# Reading a minibinder interface against a Pseudomonas antitoxin domain

The starting design is a helical minibinder of 79 residues. Its target is an Antitoxin Xre/MbcA/ParS-like toxin-binding domain-containing protein from Pseudomonas. Nothing here is measured: every structure and outcome is a computer prediction.

Target: MKQTRLSTARAQPGSAERQGCKPTAYLIGDQPVPPSSLRVYLMVRAGFTLTDVKTMISSSALYCDAGILKRVMGRSVCTLQRKARESGNARLNAQQSAIAFHYARVLEHATAVFGSQLQAEAWLGWPCRHLEGYVPLDMVENAVGFQTVEAYLQRVEMGVYQ

Starting design: SRKEKVRDIFYKFLMRFHYGGQNDDVEDSFENILKEQEEKIDEEERKLLRKLFKKIKEDIKKLPVKQAVKRVKEVVEEL

The binder's first helix lays D8, Y11, K12 and M15 against the target's F114, L118, Q119 and A122. Further along, binder R16 meets target W126, and binder Y19 rests on target F114, W123 and V156. Binder residues 17 to 21 hydrogen-bond through their backbone to a target loop at P127 and R129, while V69, in the binder's fourth helix, touches target Q119.

Each mutant carries substitutions in the binder and is compared with the reference, the best design so far.

## 1. H18K

Problem: H18 bonds to target R129 through its backbone. What does a lysine do here?

Solution: Computed binding goes down. The bond survives, but binder Y11 loses touch with target L118. The contacts offer no clear cause.

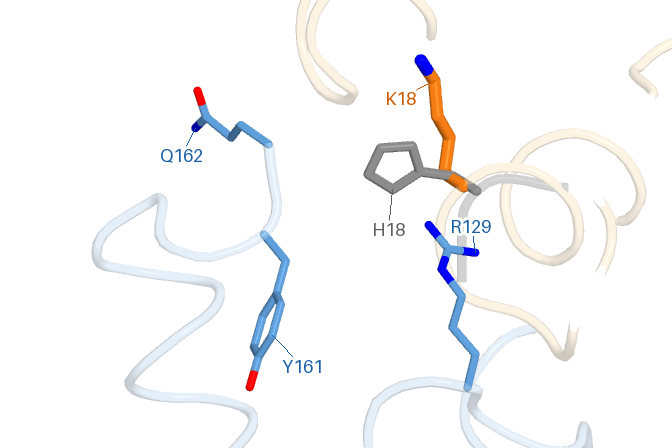
H18K beside target R129, Y161 and Q162, with the old side chain gray, the new one orange and target residues blue. Throughout, dashed lines are the polar contacts of just the one model drawn; the description keeps to bonds found in a majority of the models.

## 2. R16Y and P64S

Problem: R16 lies against target W126, and P64 grazes target Q162. How do tyrosine and serine compare?

Solution: Computed binding goes down sharply. Y16 still meets W126, while S64 finds no lasting partner. Arginine's attraction to an aromatic ring may be missed, or proline's stiffening of the binder loop.

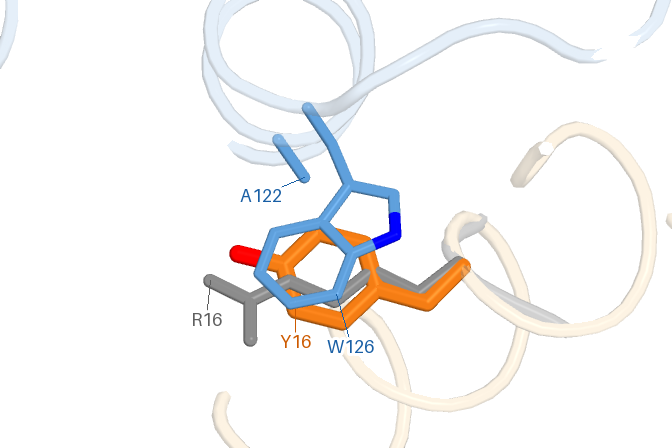
R16Y with target A122 and W126.

## 3. D8Q and P64H

Problem: D8 touches target L118, and P64 skims target Q162. What follows from glutamine and histidine?

Solution: The result is a large drop in computed binding. Both contacts persist, leaving the loss unexplained, and either substitution could be responsible.

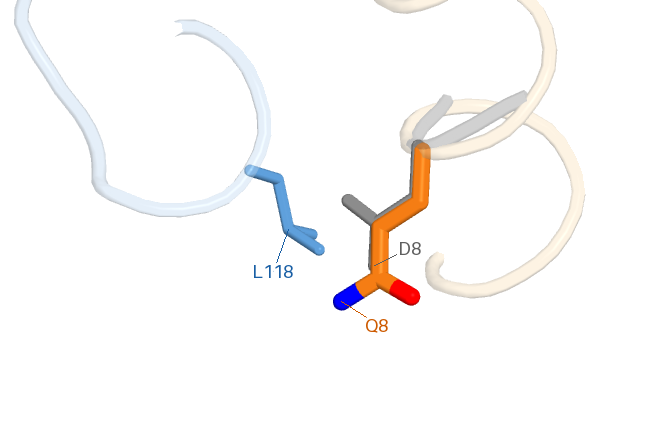
D8Q with target L118.

## 4. R16Q and G20E

Problem: R16 contacts target W126, and G20's backbone bonds to target R129. What if they become glutamine and glutamate?

Solution: Computed binding falls steeply, and the model cannot place the binder reliably. Glycine permits backbone angles that glutamate resists, which may matter just past the helix, though R16 is gone too.

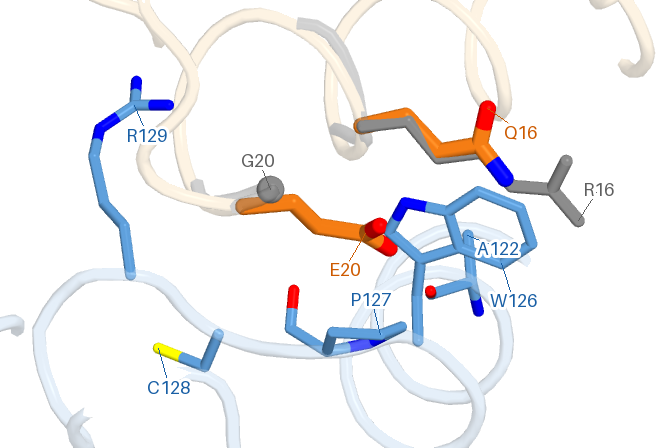
R16Q and G20E, overlaid on the reference pose, with target A122, W126, P127, C128 and R129.

## 5. G21D and V65Y

Problem: G21 shares a backbone hydrogen bond with target P127, while V65 has no regular partner. What do two larger side chains bring?

Solution: Computed binding goes up, and this mutant becomes the reference. D21 keeps the bond and nestles against target P127 and G133, while Y65 hydrogen-bonds to target Q119. Binder M15 also gains target W123, Y19 gains target H130, and Q22's backbone bonds to target R129. The broader interface probably helps, but neither substitution can be credited alone.

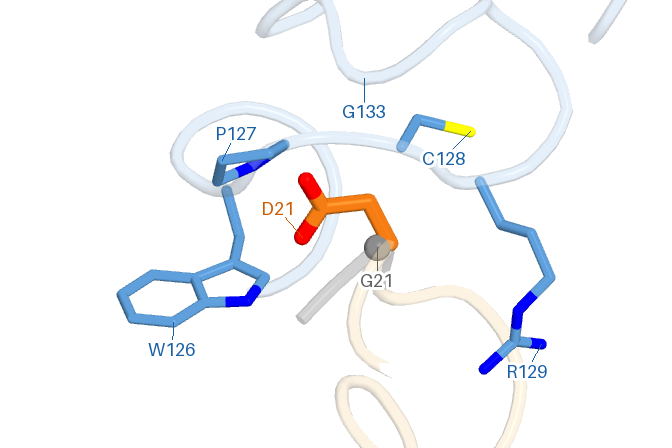
G21D with target W126, P127, C128, R129 and G133.

## 6. R16Y and K66I

Problem: R16 leans on target W126, and K66 brushes target V113. Do less polar residues suit these sites?

Solution: Computed binding goes far down, with no dependable placement. Tyrosine at 16 has now accompanied two large losses, which casts suspicion on it without isolating it.

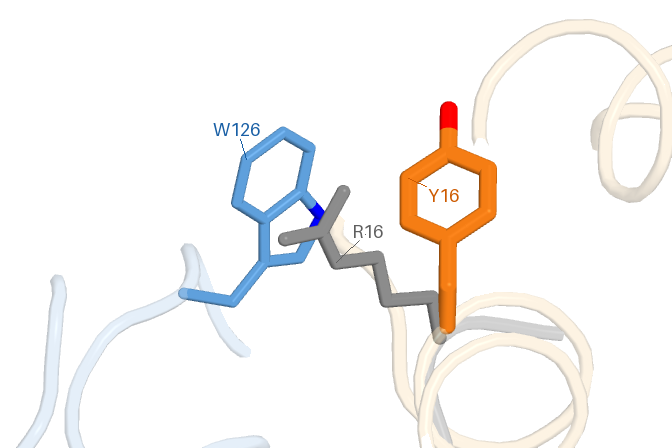
R16Y, overlaid on the reference pose, with target W126.

## 7. Y19T

Problem: Y19 contacts target F114, W123, H130 and V156, and pairs backbones with target R129. How does threonine fare?

Solution: This one substitution sends computed binding down heavily and leaves the binder's position uncertain. A short, branched side chain presumably cannot fill the largely aromatic pocket that the ring occupies.

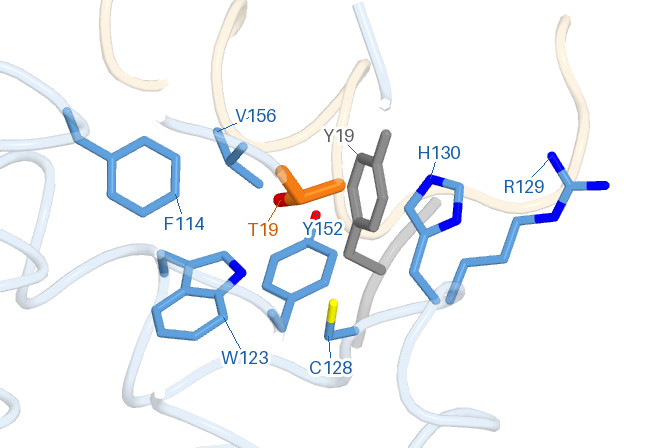
Y19T with target F114, W123, C128, R129, H130, Y152 and V156.

## 8. H18R

Problem: H18 offers target R129 a backbone hydrogen bond. What changes with arginine?

Solution: Computed binding holds about level, so H18 stays. The bond remains, and binder D21 now touches R129. Since arginine is tolerated, positive charge alone seems a poor explanation for the loss with lysine.

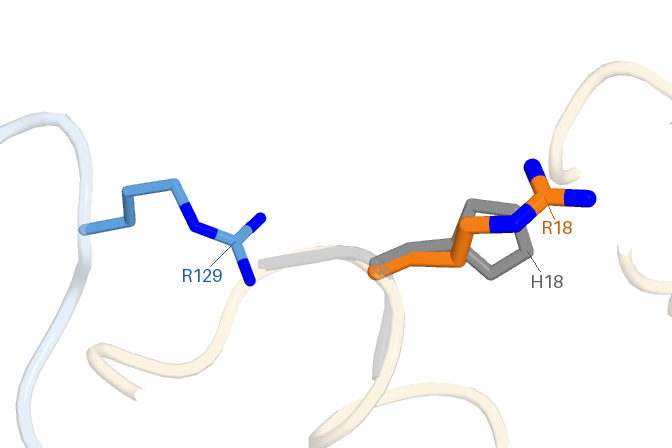
H18R with target R129.

## 9. K12R

Problem: In the reference, K12 only grazes target A122. Does arginine behave differently?

Solution: Computed binding hardly moves, and the reference stands. R12 is just as loosely engaged, probably because one long, charged side chain offers alanine's methyl group little more than another.

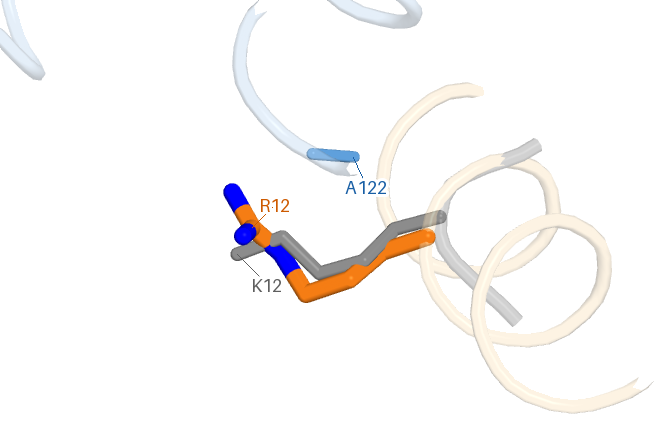
K12R with target A122.

## 10. E4Q and Y11F

Problem: E4 makes no sustained target contact, and Y11 rests on target Q119. What happens without the former's charge and the latter's hydroxyl?

Solution: Computed binding is essentially unchanged, and neither substitution is kept. Q4 stays clear of the target, while F11 touches both L118 and Q119. The hydroxyl appears dispensable when the ring remains.

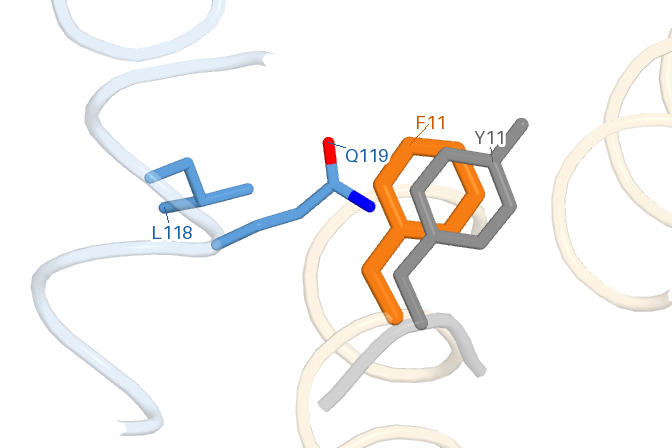
Y11F with target L118 and Q119.

## 11. F17D and K66Y

Problem: F17's backbone bonds to target R129, and K66 lightly touches target V113. What comes of aspartate and tyrosine?

Solution: Down goes computed binding, by a wide margin, and no trustworthy arrangement emerges. Replacing a large hydrophobic residue with aspartate could unsettle the helix end that faces R129, but K66Y may contribute.

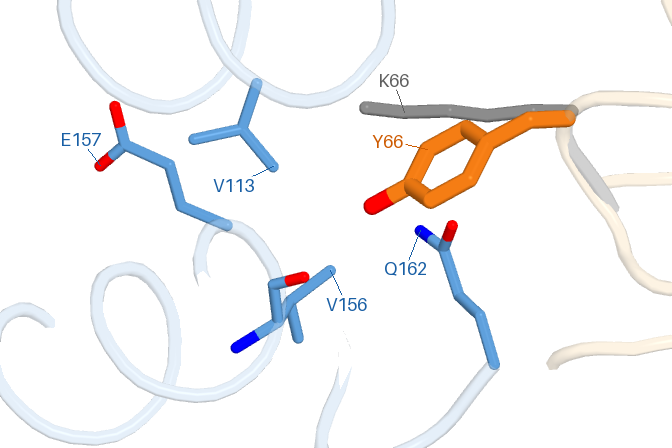
K66Y, overlaid on the reference pose, with target V113, V156, E157 and Q162.

## 12. M15L and Q22Y

Problem: M15 spans target F114, Q119, A122 and W123, and Q22's backbone bonds to target R129. How do leucine and tyrosine fit?

Solution: Computed binding drops a long way. L15 keeps all four partners and Y22 both touches and hydrogen-bonds to R129, but binder Y19 loses target H130. Either branched leucine or bulky tyrosine might shift the fit; keeping the same neighbours is evidently no guarantee.

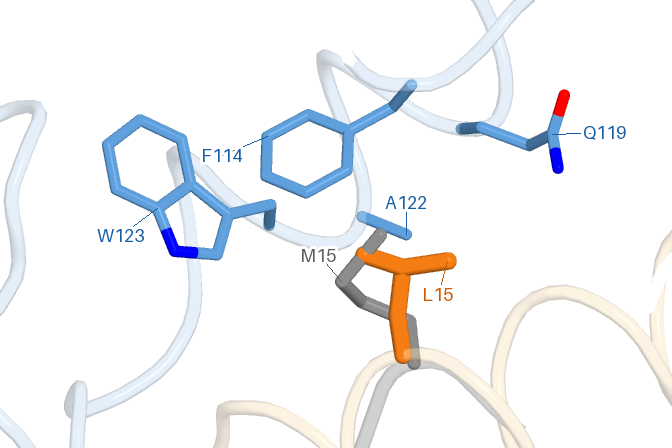
M15L with target F114, Q119, A122 and W123.

## 13. Y11T and Y19Q

Problem: Y11 lies on target Q119, and Y19 sits among target F114, W123, H130 and V156. Can smaller polar residues stand in?

Solution: Computed binding goes down greatly, and the model settles on no convincing complex. As with Y19T, losing the ring at 19 could be enough, so little can be concluded about T11.

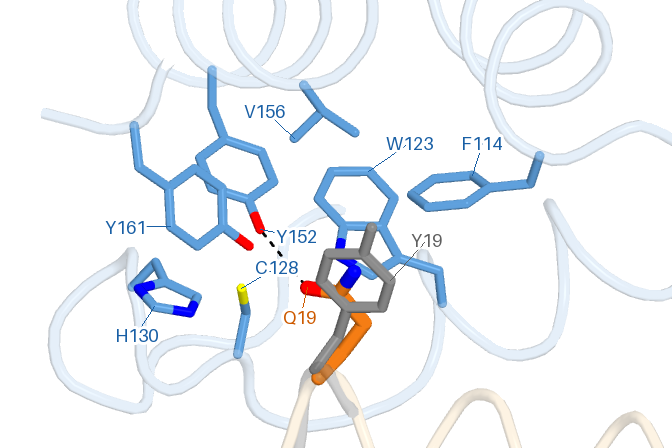
Y19Q with target F114, W123, C128, H130, Y152, V156 and Y161.

## 14. R16V and F17Y

Problem: R16 meets target W126, and F17 bonds to target R129 through its backbone. What do valine and tyrosine change?

Solution: There is a steep fall in computed binding. Both contacts remain, and binder K12, I33 and E36 also reach W126, while Y19 loses target H130. Shortening residue 16 may let the interface rearrange unfavorably, although the hydroxyl at 17 could also interfere.

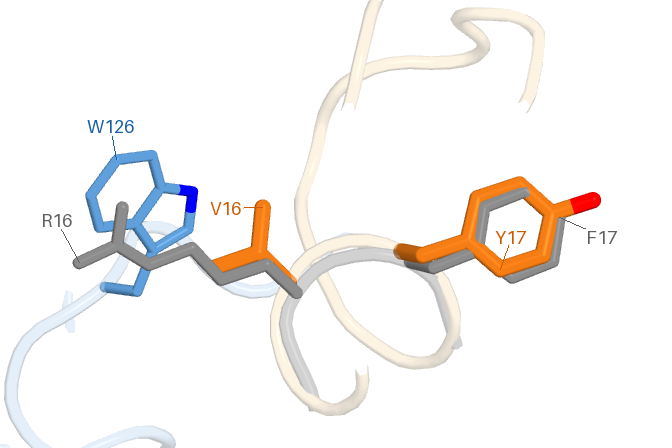
R16V and F17Y with target W126.

## 15. D8E and Y11E

Problem: D8 touches target L118, and Y11 covers target Q119. How does a pair of glutamates do?

Solution: Computed binding ends up far lower. E8 keeps L118, but E11 scarcely reaches Q119. Binder G20 takes over Y19's backbone pairing with target R129, and D21 loses target G133. New hydrogen bonds, from binder D21 to target W126 and binder K66 to target V113's backbone, do not compensate. Swapping a ring for a charge near L118 plausibly loosens the helix, though D8E is not cleared.

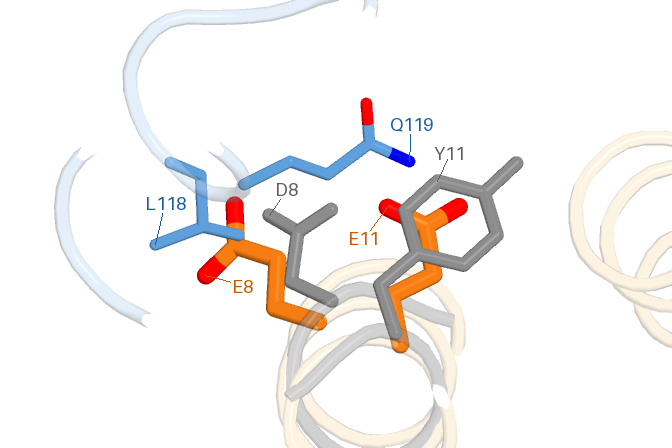
D8E and Y11E with target L118 and Q119.

## 16. D8E and R16K

Problem: D8 contacts target L118, and R16 contacts target W126. What happens when both change but keep their charges?

Solution: Computed binding again goes down sharply, with the binder's placement in doubt. Lysine lacks arginine's flat guanidinium group, which can stack on tryptophan. That loss would fit every replacement at 16, but D8E also appears in the previous mutant and could be at fault.

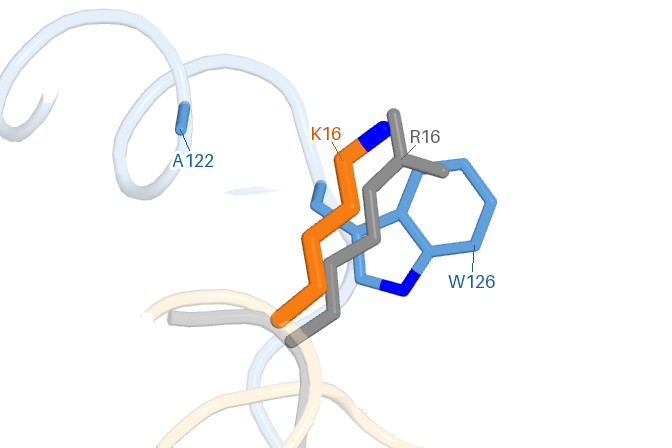
R16K, overlaid on the reference pose, with target A122 and W126.

## 17. G20K

Problem: G20 bonds through its backbone to target R129. What does lysine alone do here?

Solution: It brings computed binding far down, and no reliable pose is found. With large losses for mutants of either charge at 20, the likelier cause is crowding or backbone strain from adding a side chain.

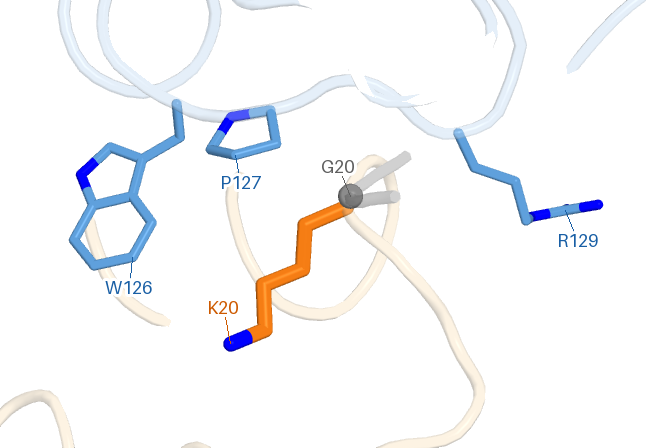
G20K with target W126, P127 and R129.

## 18. K12I

Problem: K12 makes only glancing contact with target A122. How does isoleucine compare?

Solution: Computed binding goes up, making this mutant the reference. I12 sits firmly against A122. A compact hydrophobic side chain probably covers the methyl group better than flexible, charged lysine or arginine.

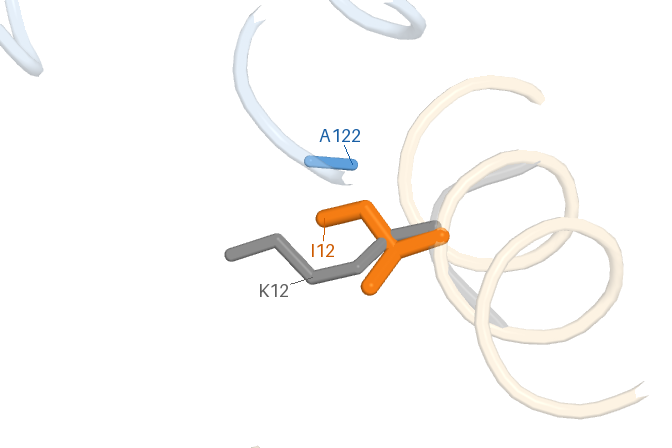
K12I with target A122.

## What this target wants

The best design carries K12I, G21D and V65Y. Its computed binding is far above the starting design's, and its interface is predicted with confidence.

Final design: SRKEKVRDIFYIFLMRFHYGDQNDDVEDSFENILKEQEEKIDEEERKLLRKLFKKIKEDIKKLPYKQAVKRVKEVVEEL

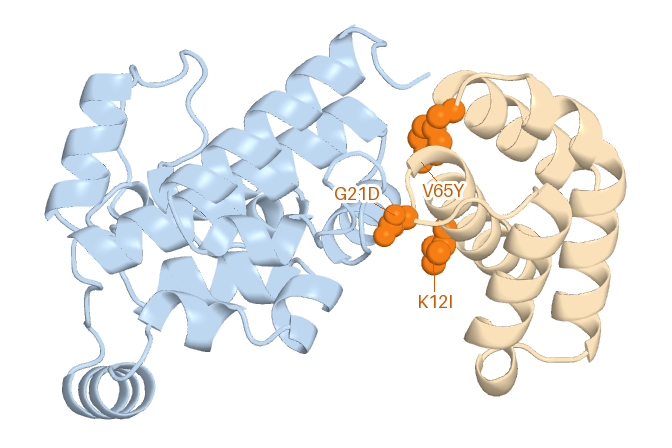
The final complex, with the target pale blue, the binder pale orange and side chains that differ from the start as orange spheres.

The predictions favor a large aromatic residue at binder position 19, set against target F114, W123, H130 and V156, followed by glycine at 20. These sit within the stretch from 17 to 22 whose backbone holds the target loop at P127 and R129. Along the helix, they favor hydrophobic isoleucine at 12 over target A122, and accept either tyrosine or phenylalanine at 11 beside target L118 and Q119. Binder D21 and Y65 are favored as a pair, with D21 on target P127 and G133, and Y65 touching target F114 and hydrogen-bonding to Q119.

Keeping the binder's R16 on target W126 and M15 against target F114 and W123 looks prudent, as does keeping D8, F17, Q22, P64 and K66, though all of these change only in double mutants. The predictions argue against small polar residues at 19, a charged side chain at 20 and lysine at 18, and they warn that extra contacts need not raise computed binding.